# Shaping a nanobody for a charged and aromatic surface

How can a binder satisfy a surface where acids, bases and aromatic rings lie side by side? Charged groups need partners when they lose their surrounding water, while nonpolar patches need closely fitting cover. This is the problem posed by a site on [ribosomal protein bS18]-alanine N-acetyltransferase from Gammaproteobacteria.

Target sequence: MSPMLTIIRPMTEADVPSIIEIDREIHYSSWTEEWFYRALKEPYRAYVVEQDHQIFGFAVMRYIADEGELLNIGMAKHQQHQGYGKQLFLYLIKTAQQKNIRHIFLEVRASNATARRLYEQCGFQPIDVRKAYYQLPQVEEAIVYQLNL

Starting nanobody (VHH): QVQLQESGGGLVQAGGSLRLSCAASGGTSGIRIMAWFRQAPGKAREFAAGIRILSGRTDYEDSVKGRFTISRDNAKNTMYLQMNSLKPEDTAVYYCAADDPPGNGGIRDPNSDYYWGKGTQVTVSS

All structures and binding effects described here are predicted by computer, and none is measured in an experiment. Residues are numbered sequentially along each chain, without an antibody numbering scheme. Each trial mutates the template, meaning the best design so far, and is compared with it.

## 1. What does R32->L do in CDR1?

It is predicted to be damaging. The binder's R32 forms a salt bridge with target E107 and lies against E69. Leucine offers these acids no positive charge, which may be why the variant has no reliably modelled position on the target.

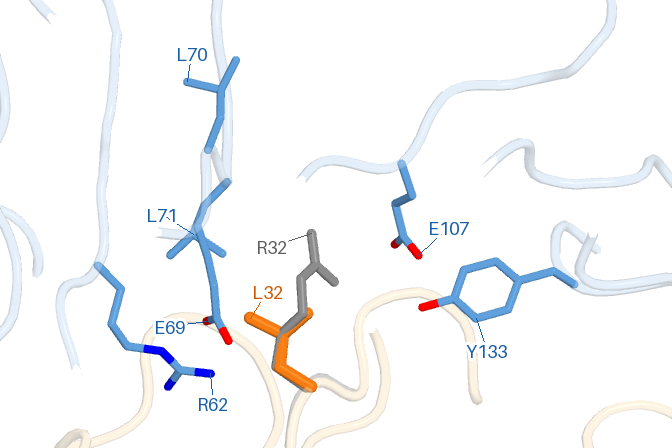
R32->L near target E69, L71 and E107, with the old side chain gray, the new one orange and target residues blue. The close-ups each come from a single predicted structure, whose polar contacts are dashed; the text goes by what most predictions agree on, which may be fewer bonds.

## 2. How does L54->I fare in CDR2?

It scores below the template. The binder's L54 nestles among target F105, L106, E107 and V144, whereas the isoleucine variant cannot be placed with confidence. The two side chains are equal in size, so shape probably matters here.

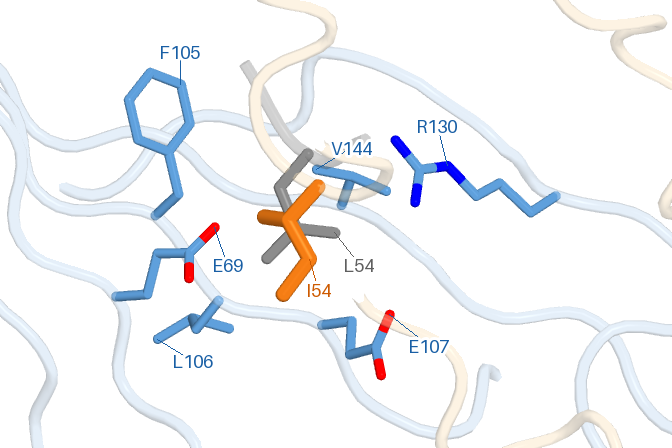
L54->I beside target F105, L106, E107 and V144.

## 3. What follows from R52->M in CDR2?

The mutation is predicted to be advantageous and enters the template. Arginine rests on target I64, hydrogen-bonds to its backbone and pairs with E67, while methionine keeps only the packing against I64. The contacts alone do not explain the gain, though a charge here may be dispensable because the binder's R57 also pairs with target E67.

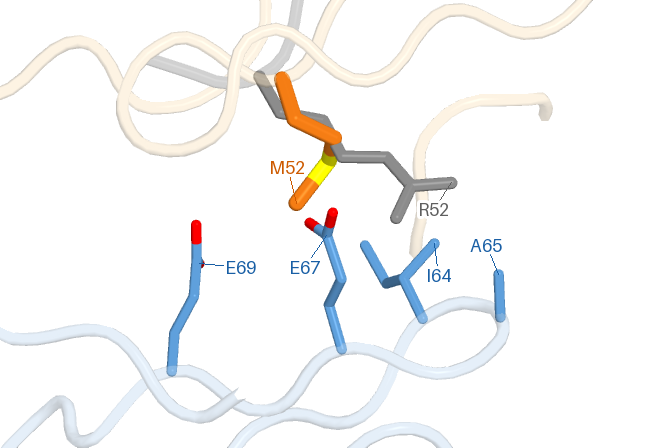
R52->M beside target I64 and E67.

## 4. What does R32->L do with M52 in the binder?

It brings a large predicted loss. In this template, R32 forms salt bridges with both E69 and E107 of the target and leans on L71. Leucine again leaves the binding mode uncertain, consistent with those acids needing a positive partner.

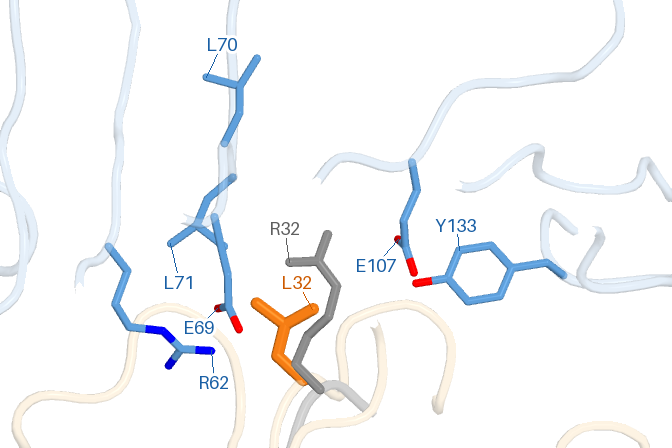
R32->L with target E69, L71, E107 and Y133.

## 5. How do I33->Y, P102->G and G103->L act together?

They score below the template. In CDR3, P102 sits against target W31 and W35 and makes a backbone hydrogen bond to Y44, but glycine merely grazes W35. The binder's L103 stays at the fringe, and Y33 in CDR1 finds no lasting contact. Binder P101 gains contact with target W35, while binder D113 loses its salt bridge to R38. Reduced cover of the tryptophans is one possible cause, but no mutation is isolated.

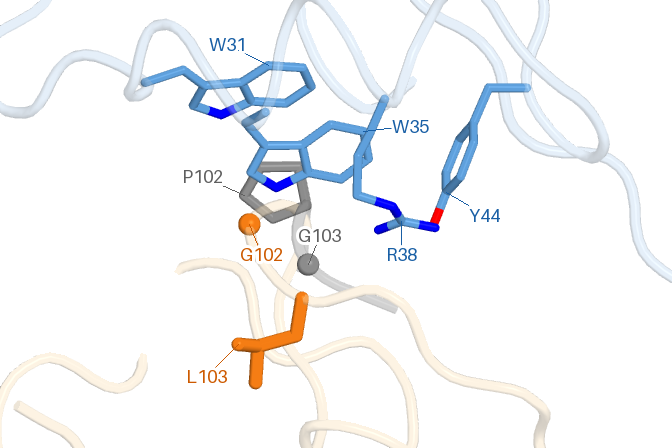
P102->G and G103->L near target W31, W35, R38 and Y44.

## 6. What comes of S29->M, P102->M and N104->D?

The result is a large predicted gain, and all three are carried forward. In CDR1, binder S29 contacts target Y133, while M29 also reaches Y134 and the target's own S29. In CDR3, M102 keeps proline's contacts with target W31 and W35 and spreads over R38, A39 and Y44, although the backbone bond to Y44 goes. Binder position 104 remains peripheral.

Elsewhere, binder I31 replaces I53 as the backbone partner of target R130, and binder R32 replaces R72 as the like charge near it. R32 also gains a hydrogen bond to target Y133, while binder D113 loses its bridge to R38. Broader cover of the aromatic patches by flexible methionines plausibly helps, but the credit belongs to the set.

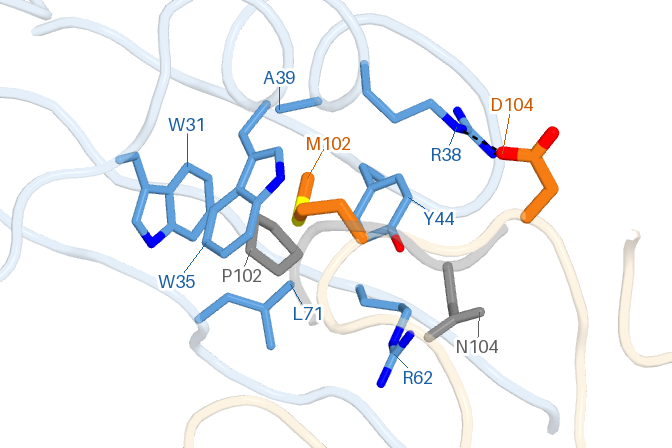
P102->M and N104->D near target W31, W35, R38, A39 and Y44.

## 7. What is the effect of G30->E, R32->H and L54->H?

They are predicted to be severely damaging, and no dependable complex emerges. In the template, G30 and R32 hydrogen-bond to target Y133, R32 pairs with E107, and L54 fits against F105 and V144. Histidine is usually neutral and is more polar than leucine, so it may replace neither residue well. The added glutamate could also contribute.

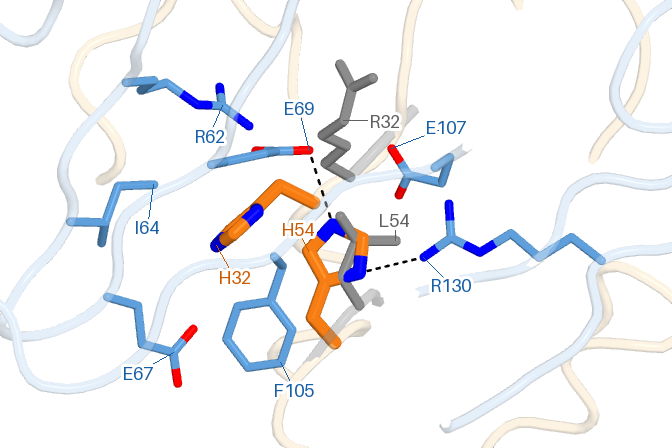
L54->H and R32->H near target E69, F105, E107 and R130.

## 8. How does S55->F fare in CDR2?

It scores far below the template. The binder's S55 hydrogen-bonds to target E67 and tucks against F105. With phenylalanine, the nanobody's placement becomes doubtful. The ring lacks serine's hydroxyl and may be too bulky for this space.

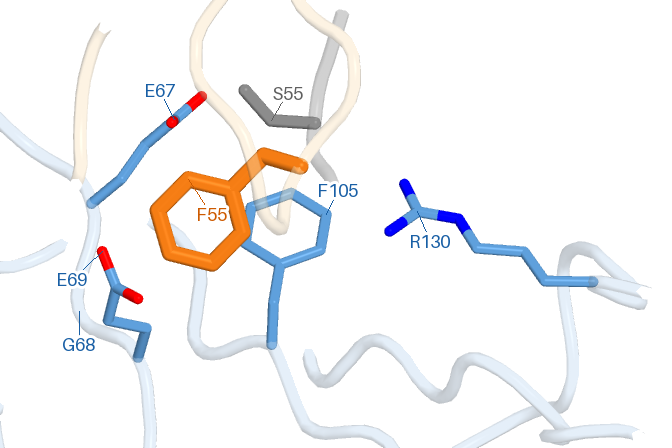
S55->F beside target E67 and F105.

## 9. What happens with M29->W, M52->I and L54->N?

A large predicted loss follows, with no trustworthy arrangement of the partners. The template's M29 covers target Y133 and Y134, M52 meets I64, and L54 meets F105 and V144. A bulky ring, a branched chain and a polar amide could each disturb this packing, and their effects cannot be separated.

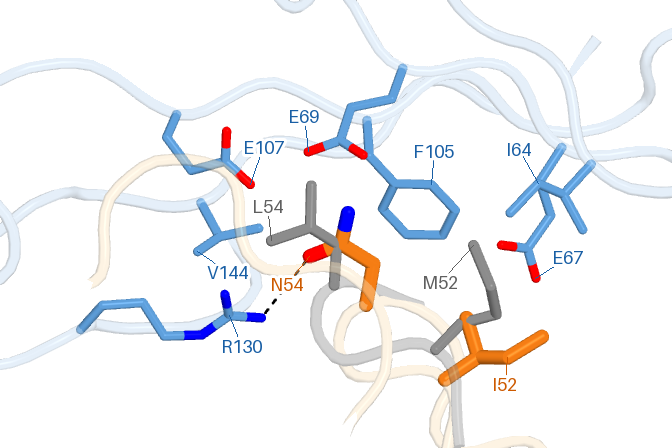
L54->N and M52->I near target I64, F105, E107 and V144.

## 10. Where do R32->M, L54->Y and R57->S leave the design?

It scores far below the template. Binder M32 lies along target R62, I64, E67 and E69, without arginine's bonds to E107 and Y133. In CDR2, S57 gives up the salt bridge to target E67, while Y54 adds hydrogen bonds to E69 and E107. Framework R72 also loses its bridge to target D128. The new hydrogen bonds apparently cannot make up for the missing charge pairs.

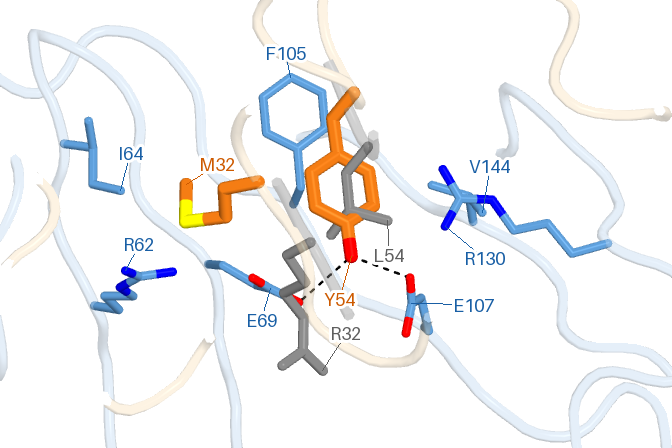
L54->Y and R32->M near target R62, I64, E69, F105 and E107.

## 11. What does R32->I do on its own?

It is predicted to be damaging. Arginine engages target E69, L71, E107 and Y133, whereas isoleucine settles only against R62. Removing the positive charge near target R130 seems to be worth less than the bonds surrendered.

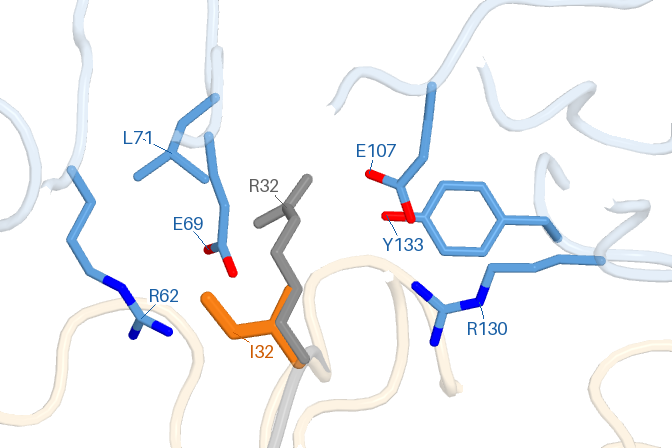
R32->I with target R62, E69, E107, R130 and Y133.

## 12. How do G30->S, S55->I and G103->T combine?

They give a large predicted loss and leave the binding geometry unresolved. The template's G30 and G103 make backbone hydrogen bonds to target Y133 and Y44 respectively, and S55 bonds to E67. Isoleucine removes that hydroxyl, and replacing the glycines may restrict the loop shapes that present their backbones.

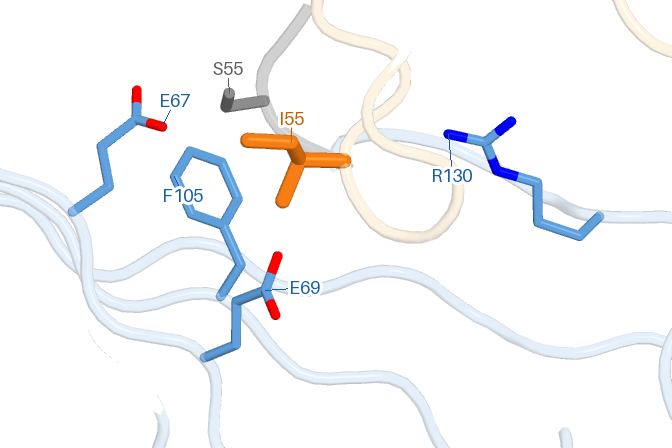
S55->I beside target E67, E69 and F105.

## 13. What does D99->E change in CDR3?

It scores above the template and is kept. Both acids form a salt bridge with target R62, but with glutamate the backbone of binder G103 also hydrogen-bonds to R62. The extra methylene may let that arginine sit where it can reach both partners.

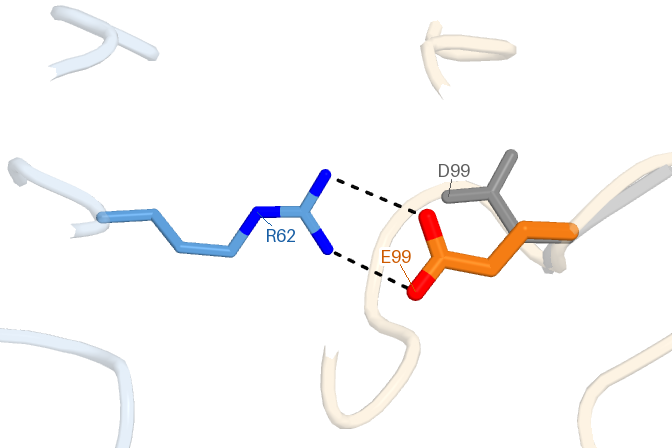
D99->E beside target R62.

## 14. What results from M52->K, L54->Y and M102->Q?

The set is predicted to be strongly damaging. Binder K52 gains bonds to target E67 and the I64 backbone, and Y54 hydrogen-bonds to E107 and R130. Binder Q102 bonds to target W35 but loses packing against W31, R38, A39 and Y44. The links from binder R32 to Y133 and from R72 to D128 also disappear. Added polar bonds seem a poor exchange for the nonpolar cover and existing links.

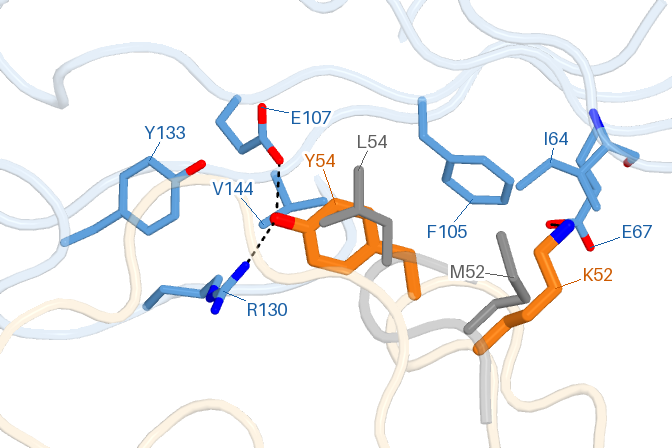
L54->Y and M52->K near target I64, E67, F105, E107 and R130.

## 15. How does the design respond to L54->R, S55->T and G103->V?

It scores far below the template, and its docking is too uncertain to read contacts from. Binder L54 normally fits against target F105, E107 and V144, S55 bonds to E67, and the G103 backbone bonds to Y44 and R62. Each replacement is larger, so crowding is a possible cause even though threonine retains a hydroxyl.

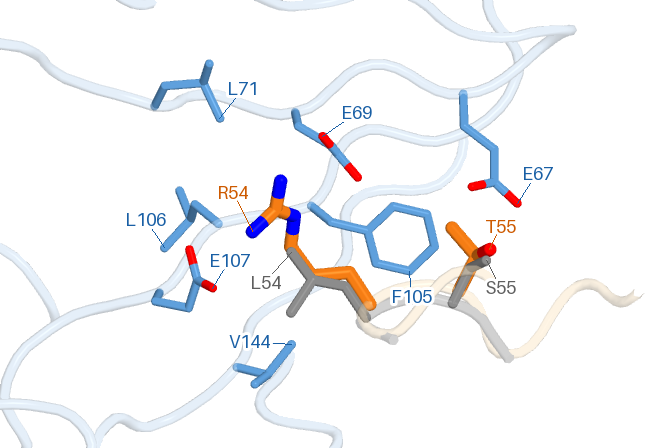
L54->R and S55->T, laid onto the earlier design's pose, near target E67, F105, E107 and V144.

## 16. What does I31->V do in CDR1?

It is predicted to be tolerated, scoring about level with the template, which keeps I31. Either residue hydrogen-bonds to target R130 through its backbone, which probably explains why losing a methyl group matters little.

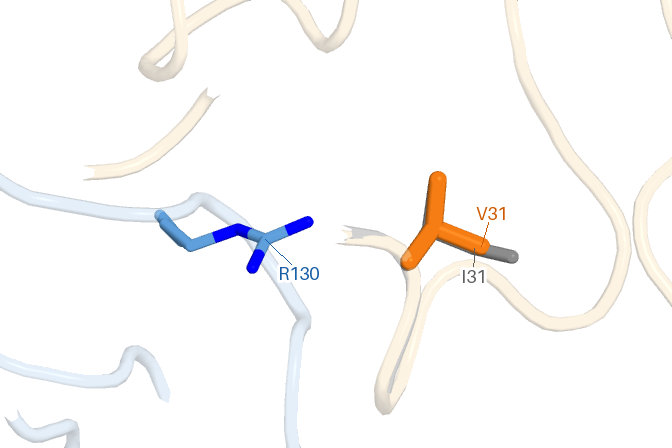
I31->V beside target R130.

## 17. What is the effect of R32->K, M52->F and M102->V?

They bring a predicted loss, so the template stands. Binder K32 retains the bonds to target E107 and Y133 but loses contact with E69, and F52 still meets I64. Binder V102 touches the same residues as methionine but lacks the backbone bond to target Y44. The links from binder R72 to D128 and from G103 to R62 also go, while some packing is gained elsewhere. These mixed changes point to no single cause.

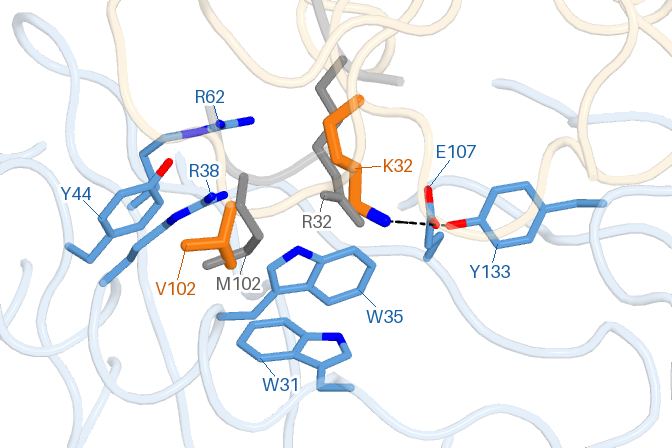
M102->V and R32->K near target W31, W35, Y44, E107 and Y133.

## Which design comes out on top?

The best design carries S29->M, R52->M, D99->E, P102->M and N104->D. It scores far above the start, and its interface is predicted with confidence.

Final sequence: QVQLQESGGGLVQAGGSLRLSCAASGGTMGIRIMAWFRQAPGKAREFAAGIMILSGRTDYEDSVKGRFTISRDNAKNTMYLQMNSLKPEDTAVYYCAAEDPMGDGGIRDPNSDYYWGKGTQVTVSS

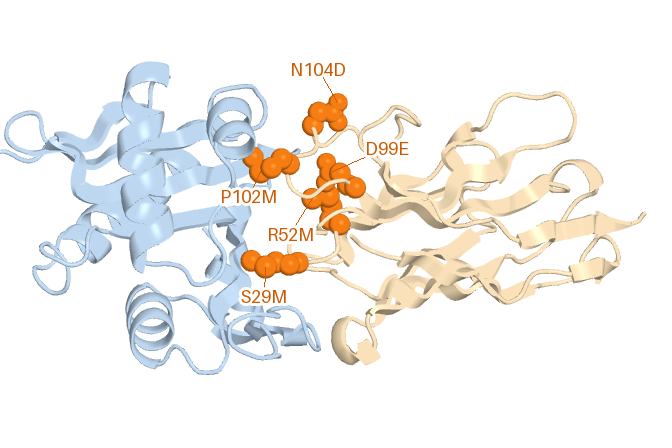
The whole final complex, with the target pale blue, the binder pale orange and the side chains that differ from the start as orange spheres.

## What does this target want from a binder?

The predictions favor well-placed charges. Binder position 32 prefers arginine, facing target E69 and E107, and both leucine and isoleucine score below it. At binder position 99, glutamate is favored over aspartate as the partner of target R62. Binder R57 and the small hydroxyl side chain of S55 serve target E67.

Around these charges, the models favor fitted nonpolar side chains: leucine at binder position 54 against target F105 and V144, and methionine at 52 against I64. Methionines at binder positions 29 and 102 cover the target's Y133 and Y134 loop and its W31, W35 and Y44 patch, though their predicted benefit comes as a set with D104.

Backbone hydrogen bonds from binder G30, I31 and G103 support the modelled interface, and position 31 accepts valine. Framework R72, N74, A75 and N77 hold the target stretch from D128 to K131.

The predictions argue against removing the charge at binder position 32, reshaping L54 or adding bulk at 55. Replacing G30 or G103 also looks risky, although that evidence comes only from combined mutations. Extra polar bonds are no assurance of better predicted binding when existing packing or salt bridges are lost along the way.